# Substitutions in a minibinder against a hemerythrin-like protein

An arginine stands out from a helical surface of the target, a hemerythrin-like metal-binding protein from Desulfovibrionaceae, beside a patch of aromatic and aliphatic side chains. An 80-residue minibinder is modelled against this site. All structures and changes in binding described here come from computation, and no experiment has checked them.

Target sequence: MEGKQTLWKQKYLLEIDEIDEQHKGFFDLCMKQALLCDRARKGEAISVRNIIKAIFALRNYAFYHFHTEEGLIVKYRYPGVYGHLRKHDLFLQKLMEFSEELEGYIAHQDTEASESFLDLADRISAYATTWWGEHIVEVDKQYAQHIRSCKGRPSGGECS

Starting binder sequence: SERRERFIKDRETLERLVEIVENDGPSMSKAELMEIEKQVIFIEMHIFLQPDPYYTDEEQELIDDILDLADELQDYIESR

A model of the two together, with the target as the first chain:
């Protein structure tokens, strides 16, 4: 895959196909947003609106993914479900805080991609990239182990 | 619902802005166009920040119309 950049790493693999594909998709969105900001810094005509839409794509994808993952965790009766849901809520709360900062830039007629706007957009992609990488490795792997233990049981196990 | 009514109002707002631009666009100042762009951005932000992004069919139709109108306005503004 020469020339293709990605933020996804092999260590994020959970071996749950639907979840792994959604994780890869999210990191692709993080990269897309970061590249838009880089292009704007290099003088390309990248509108504030386009960068904001990329940020909202991250948020919408997180909702989509969390819905899939939480349904899976409930289906397999993962004992850590409430702690997991709380971590998802905290991520979404942080994105709302960033959204309030974005509104402030727009309300003061910052429709051009100023350096301070681009710095905020970069903070968002960096936060999302870091949080998701750590969440997958430190938290998601636990429910993935639980699901694997459920699938190794004879039919009629306690997990489903 | 309150969300549905807001989407209807937002679509009407963008429809009026498209009409304004079609009729008076060439005579509008940069500041006036920038104010239109801000309204576009805020209307789109309201959609994307909805707490529950699972829309009914009617809501999705309204959203699709809004996004199409927003693209039309943005295309015009960028052509200026």
């Amino acid at each position: 895959m020469e020339g293709k950049q990605t933020l996804w790493k092999q260590k994020y693999l959970l071996e749950i196909d639907e979840i792994d594909e959604q994780h890869k998709g999210f990191f692709d969105l993080c990269m897309k947003q970061a590249l838009l900001c880089d292009r704007a810094r290099k003088g390309e005509a990248i509108s504030v609106r386009n960068i904001i839409k990329a940020i909202f794509a991250l948020r919408n994808y997180a909702f989509y993914h969390f819905h899939t993952e939480e349904g899976l965790i409930v289906k397999y009766r993962y004992p850590g479900v409430y702690g997991h849901l709380r971590k998802h809520d905290l991520f979404l709360q942080k994105l709302m805080e960033f959204s309030e900062e974005l509104e402030g830039y727009i309300a003061h007629q910052d429709t051009e991609a100023s350096e301070s706007f681009l710095d905020l957009a970069d903070r968002i992609s960096a936060y999302a990239t870091t949080w998701w990488g750590e969440h997958i490795v430190e938290v998601d792997k636990q429910y993935a182990q639980h699901i694997r233990s459920c699938k190794g049981r004879p039919s009629g196990g306690e997990c489903s | 619902s309150e969300r549905r009514e807001r989407f209807i109002k937002d679509r009407e707002t963008l429809e009026r802005l498209v009409e304004i631009v079609e009729n008076d666009g060439p005579s509008m100042s940069k500041a006036e166009l920038m104010e239109i762009e801000k309204q576009v951005i805020f209307i789109e932000m309201h959609i994307f920040l909805q707490p529950d992004p699972y829309y009914t069919d009617e809501e999705q139709e309204l959203i699709d119309d809004i996004l199409d109108l927003a693209d039309e306005l943005q295309d015009y503004i960028e052509s200026r």

The binder lays its second helix and the following loop across the target's Phe56, Glu103 and Ile106, while its second and third helices flank the target's Arg49. Each variant is built from, and compared with, the best design so far, called the current lead.

## 1. Position 74

Changing glutamine 74 to tyrosine leaves predicted affinity essentially unchanged. Both side chains lie against the target's Arg49 from the third helix. Tyrosine adds a hydrogen bond to the target's Ser47, but contacts lost elsewhere may offset it. The starting design remains the current lead.

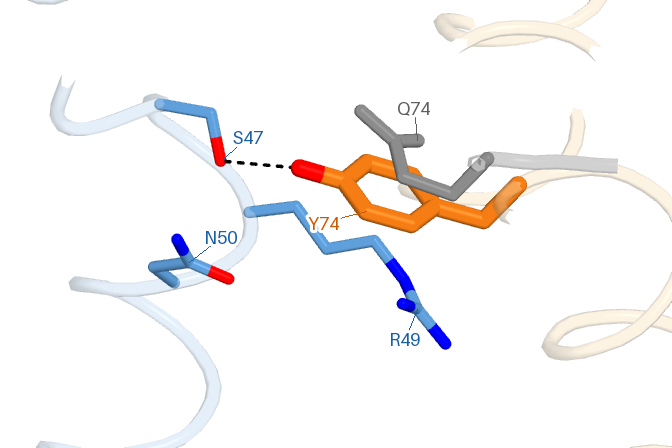
Glutamine 74 (gray) to tyrosine (orange), with the target's Ser47, Arg49 and Asn50 in blue. Dashes in these pictures mark polar contacts in a single prediction; the text follows the consensus of the predictions, so the two can differ.

## 2. Positions 48 and 74

With phenylalanine 48 to tyrosine and glutamine 74 to leucine, predicted binding is weaker. At the end of the second helix, Tyr48 keeps the contact with the target's Phe56 and also reaches its Ile52 and Lys53, while Leu74 still touches the target's Arg49. The binder's Met45, however, loses the target's Phe56. Neither substitution can be singled out, and neither is kept.

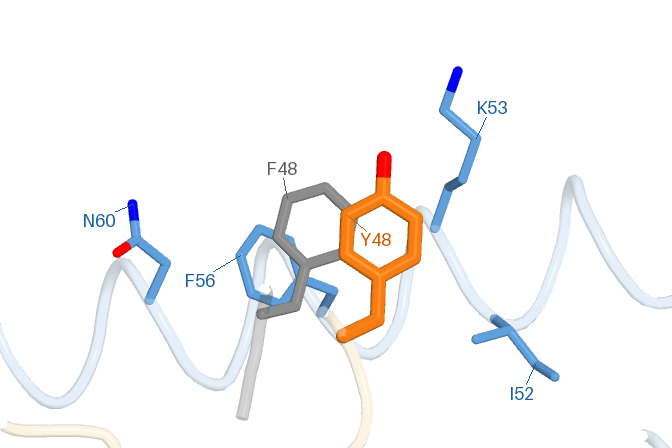
Phenylalanine 48 to tyrosine, with the target's Ile52, Lys53, Phe56 and Asn60.

## 3. Position 45

Substituting methionine 45 to asparagine gives a far poorer predicted binder, with no reliable placement on the target. Methionine extends from the second helix to the target's Phe56 and Glu103. A short, polar amide probably cannot fill that largely nonpolar space.

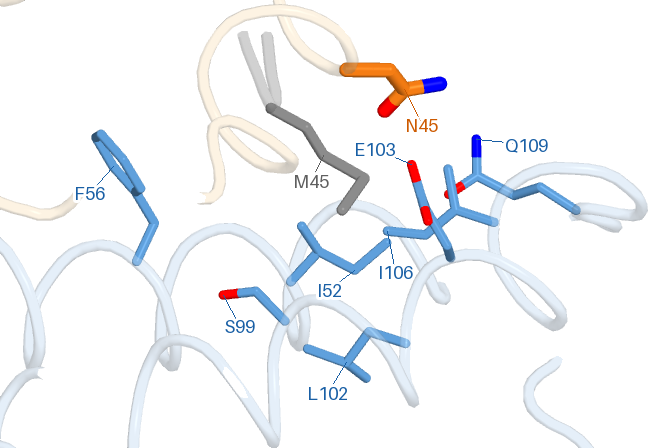
Methionine 45 to asparagine, with target residues including Ile52, Phe56, Glu103 and Ile106.

## 4. Positions 40, 74 and 78

Valine 40 to threonine, glutamine 74 to arginine and glutamate 78 to arginine together make predicted affinity much lower, and the complex becomes uncertain. Originally Gln74 rests against the target's Arg49, while Val40 grazes that arginine and Glu78 grazes the target's Ser47. New positive charges near Arg49 may be repelled, though the individual effects are unresolved.

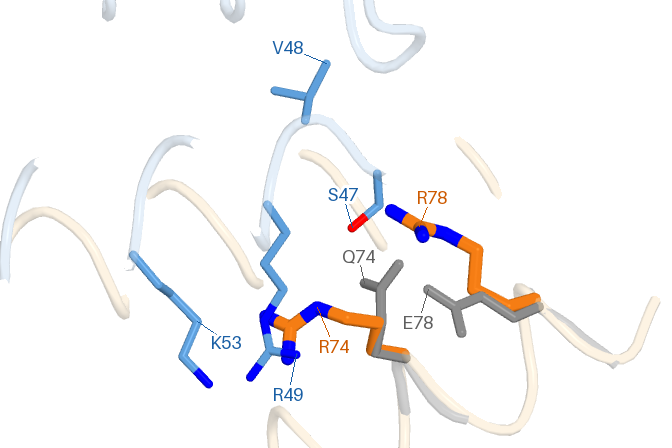
Glutamine 74 to arginine and glutamate 78 to arginine, laid onto the earlier design's pose beside the target's Ser47, Val48, Arg49 and Lys53.

## 5. Positions 42, 44 and 71

This variant combines phenylalanine 42 to leucine, glutamate 44 to lysine and aspartate 71 to glutamate. Predicted affinity decreases sharply, and no dependable binding mode emerges. In the current lead, Phe42 covers the target's Glu103, Ile106 and Ala107, and both acids form salt bridges with the target's Arg49. Charge reversal at position 44 is a plausible cause, but it is not isolated.

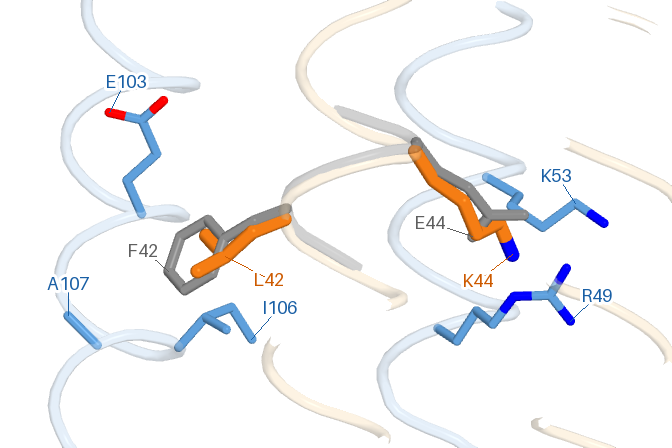
Phenylalanine 42 to leucine and glutamate 44 to lysine, laid onto the earlier design's pose near the target's Arg49, Lys53, Glu103 and Ile106.

## 6. Position 42

Phenylalanine 42 to arginine results in lower predicted affinity. Arginine trades the ring's packing against the target's Glu103, Ile106 and Ala107 for a hydrogen bond to the Ala107 backbone. That exposed bond apparently does not repay the lost nonpolar contact.

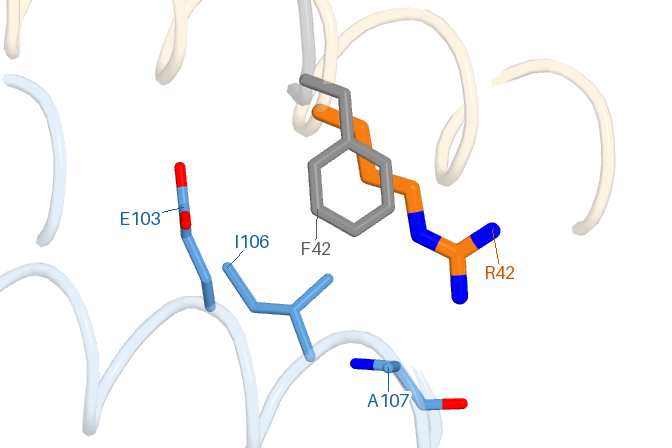
Phenylalanine 42 to arginine, with the target's Glu103, Ile106 and Ala107.

## 7. Positions 42 and 70

Predicted binding is weaker with phenylalanine 42 to valine and alanine 70 to serine. Valine only brushes the target's Ile106, which the ring had covered, and position 70, in the third helix, remains marginal to the target's Arg49. Valine may be too short, although a contribution from serine cannot be excluded.

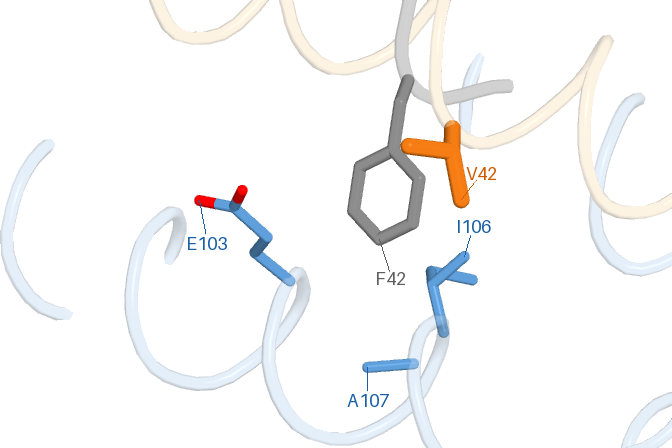
Phenylalanine 42 to valine, with the target's Glu103, Ile106 and Ala107.

## 8. Positions 38, 41 and 48

Lysine 38 to arginine, isoleucine 41 to phenylalanine and phenylalanine 48 to glutamine yield a much poorer predicted binder that lacks a well-defined bound position. Lys38 and Ile41 ordinarily meet the target's Ile106, and Phe48 meets its Phe56. Crowding at position 41 or loss of the ring at 48 could each disturb the second helix's fit.

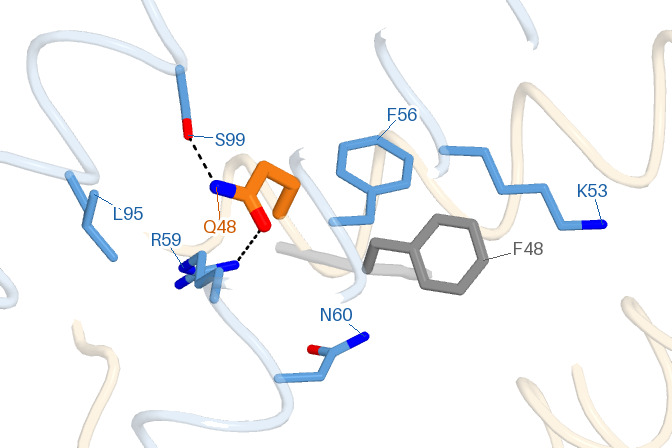
Phenylalanine 48 to glutamine, with target residues including Lys53, Phe56, Arg59 and Asn60.

## 9. Positions 35 and 44

After glutamate 35 to leucine and glutamate 44 to glutamine, predicted binding is far weaker and the docking is unreliable. Glu35 has no consistent target contact, whereas Glu44 forms a salt bridge with the target's Arg49. Loss of that charge pair is the likelier explanation, though the substitutions are not tested separately.

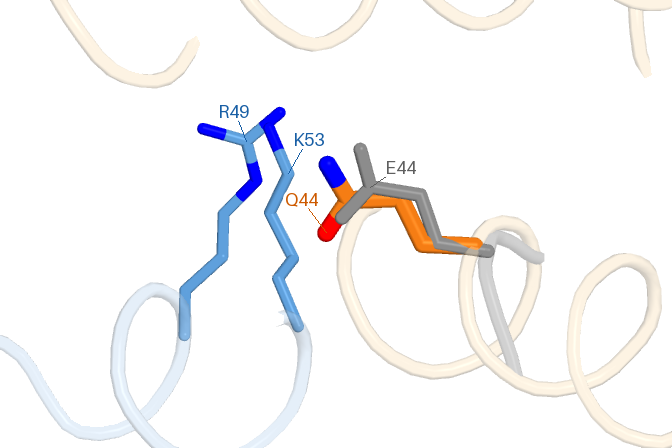
Glutamate 44 to glutamine, laid onto the earlier design's pose beside the target's Arg49 and Lys53.

## 10. Position 71

Predicted affinity decreases with aspartate 71 to glutamate alone. Either acid bridges from the third helix to the target's Arg49 and Lys53, so the contacts offer no clear explanation. The longer side chain may pay more to hold the same geometry. The starting design is still the current lead.

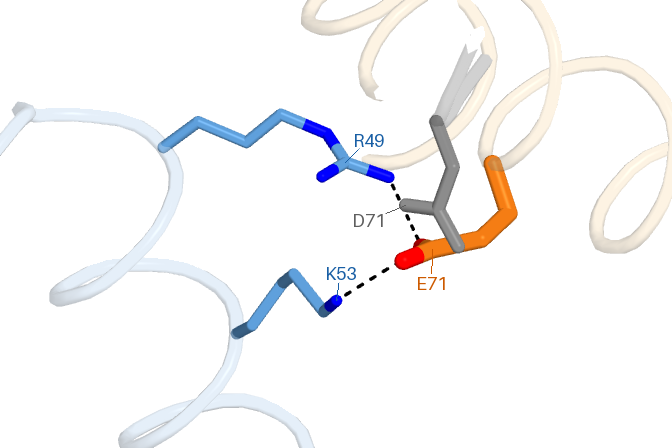
Aspartate 71 to glutamate, with the target's Arg49 and Lys53.

## 11. Position 49

Leucine 49 to glutamate makes predicted binding far stronger. From the loop after the second helix, leucine touches the target's Phe56 and Ser99. Glutamate keeps these contacts, reaches the target's Met96 and hydrogen-bonds to Ser99, while the binder's Phe48 gains the target's Lys53. These additions seem to outweigh the nearby like charge of the target's Glu103. This variant becomes the current lead.

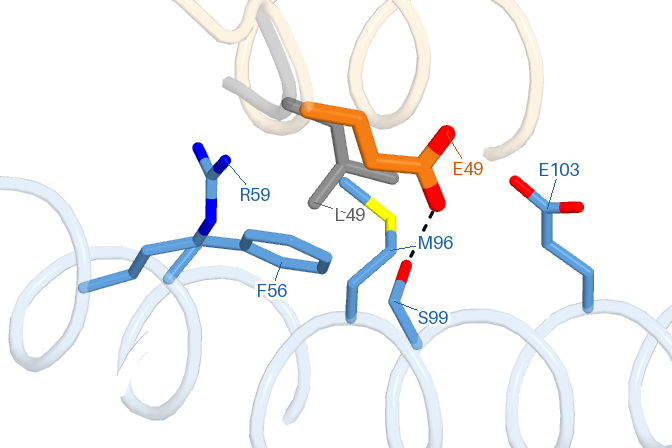
Leucine 49 to glutamate, with the target's Phe56, Arg59, Met96, Ser99 and Glu103.

## 12. Positions 40 and 54

Valine 40 to glutamate with tyrosine 54 to phenylalanine produces a poorer predicted binder. Glu40 turns a glancing contact with the target's Arg49 into a salt bridge, and either ring at loop position 54 lies against the target's His67. The binder's Phe48 loses the target's Lys53, but the contacts do not clearly account for the decline. Both substitutions are dropped.

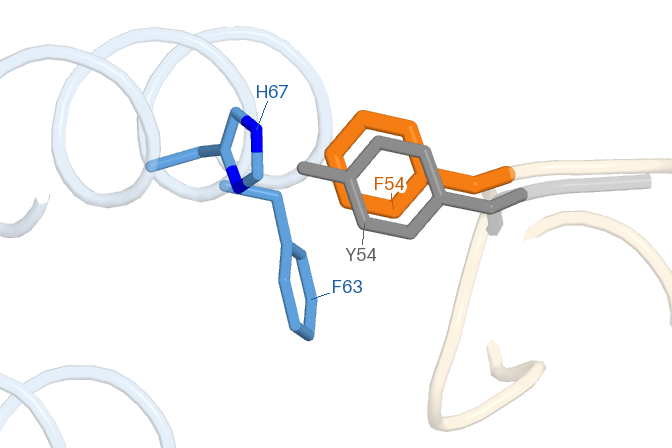
Tyrosine 54 to phenylalanine, with the target's Phe63 and His67.

## 13. Position 38

With lysine 38 to arginine, predicted affinity is about the same. Arginine retains the target's Ile106 but gives up lysine's contact with its Thr111 and the hydrogen bond to its Gln109 backbone, suggesting that these edge interactions matter little. The current lead keeps lysine.

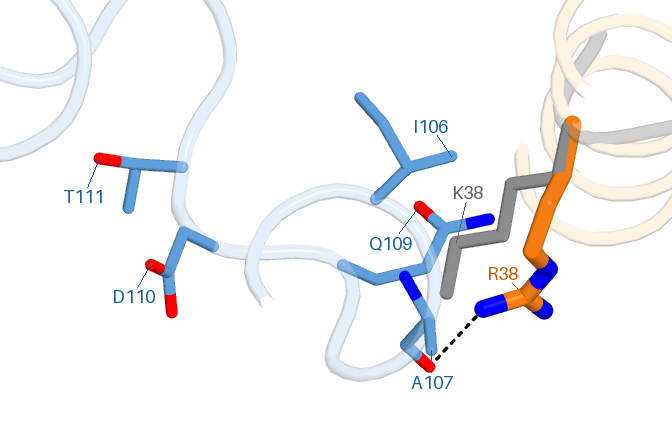
Lysine 38 to arginine, with target residues including Ile106, Gln109 and Thr111.

## 14. Position 45

Methionine 45 to tryptophan leads to much lower predicted affinity and no credible complex. In the current lead, methionine fits among the target's Ile52, Phe56 and Glu103, where a rigid indole is probably too bulky. Together with the asparagine variant, this suggests requirements of both size and hydrophobicity.

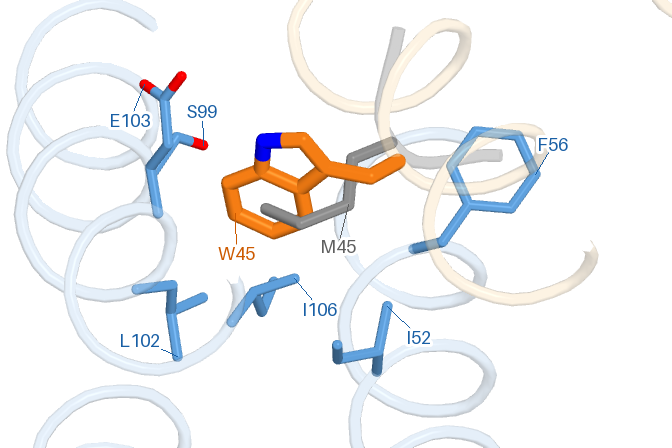
Methionine 45 to tryptophan, with target residues including Ile52, Phe56, Leu102 and Glu103.

## 15. Positions 37, 42 and 70

When glutamate 37 to phenylalanine joins phenylalanine 42 to leucine and alanine 70 to glycine, predicted affinity increases. Phe37, in the second helix, loses glutamate's hydrogen bond to the target's Thr111 but lies against both Thr111 and Arg49. Leu42 retains only the target's Ile106. Gly70 scarcely contacts the target, yet its small size may let the third helix approach, since the binder's Leu67 gains a backbone hydrogen bond with the target's Arg49. Credit cannot be divided, and all three substitutions enter the current lead.

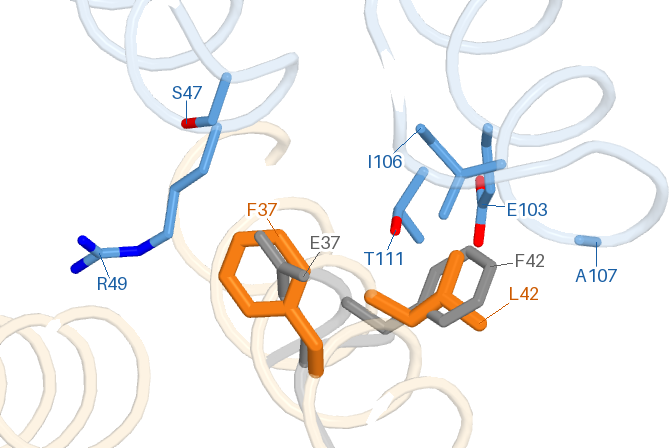
Phenylalanine 42 to leucine and glutamate 37 to phenylalanine, with target residues including Arg49, Ile106 and Thr111.

## 16. Positions 8 and 49

Isoleucine 8 to glutamate and glutamate 49 to phenylalanine give a better predicted binder. Position 8, in the first helix, has no persistent target contact before or after. Phe49 forgoes the hydrogen bond to the target's Ser99 but spreads across its Ile55, Phe56, Arg59, Met96 and Ser99, and removes the like charge near its Glu103. Fuller packing is the probable, though not isolated, cause. Both substitutions are carried forward.

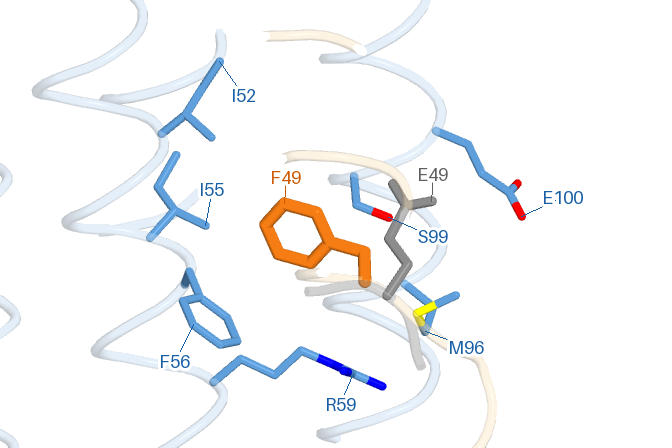
Glutamate 49 to phenylalanine, with target residues including Ile55, Phe56, Arg59, Met96 and Ser99.

## 17. Positions 41, 48 and 71

The combination of isoleucine 41 to serine, phenylalanine 48 to serine and aspartate 71 to glutamate makes predicted binding far weaker, leaving the binder's placement uncertain. Ile41 had spanned the target's Arg49, Ile106 and Thr111, and Phe48 its Ile52, Lys53 and Phe56. Small, polar serines probably leave these surfaces uncovered, and Glu71 is already unfavorable alone in the starting design. The current lead is retained.

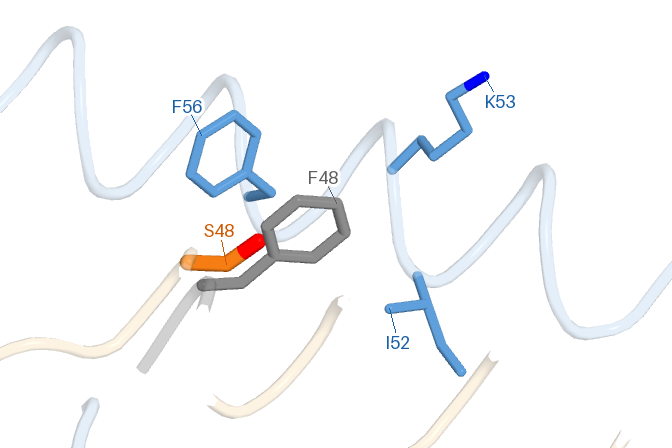
Phenylalanine 48 to serine, with the target's Ile52, Lys53 and Phe56.

## The resulting design and the needs of the site

The best design is variant 16, which differs from the start by Glu8, Phe37, Leu42, Phe49 and Gly70. Its predicted affinity is far higher, and its interface is modelled with confidence.

Final binder sequence: SERRERFEKDRETLERLVEIVENDGPSMSKAELMEIFKQVILIEMHIFFQPDPYYTDEEQELIDDILDLGDELQDYIESR

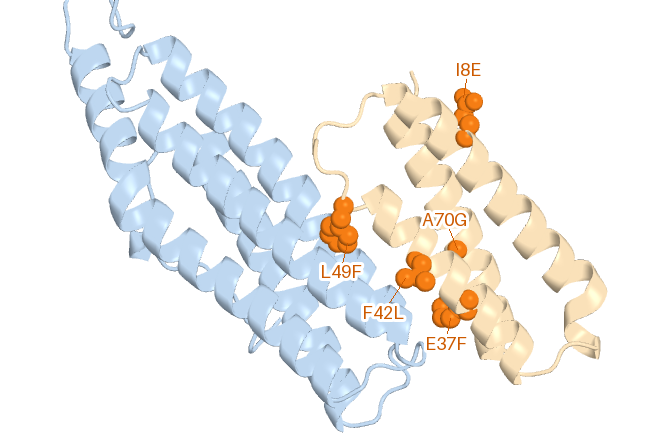
The final complex, with the target in pale blue, the binder in pale orange and the side chains that differ from the start as orange spheres.

The predictions favor a nonpolar core formed by the binder's Ile41, Met45, Phe48 and Phe49 over the target's Ile52, Phe56, Met96 and Ile106. Position 45 appears to need a flexible hydrophobic side chain of medium size. Position 49 does better with residues that reach the target's Met96, and the best design places a ring there. Position 42 seems to need enough nonpolar length to cover the target's Ile106.

Around the target's Arg49 and Lys53, the predictions favor the binder's Glu44 and the short acid Asp71, with Phe37 and Gly70 supported only as part of a combination. Positions 38 and 74 each tolerate an alternative. They disfavor asparagine or tryptophan at 45, arginine at 42, and combinations that shrink the core or make the binder more positive near the target's Arg49. An added hydrogen bond or salt bridge is no guarantee of stronger predicted binding.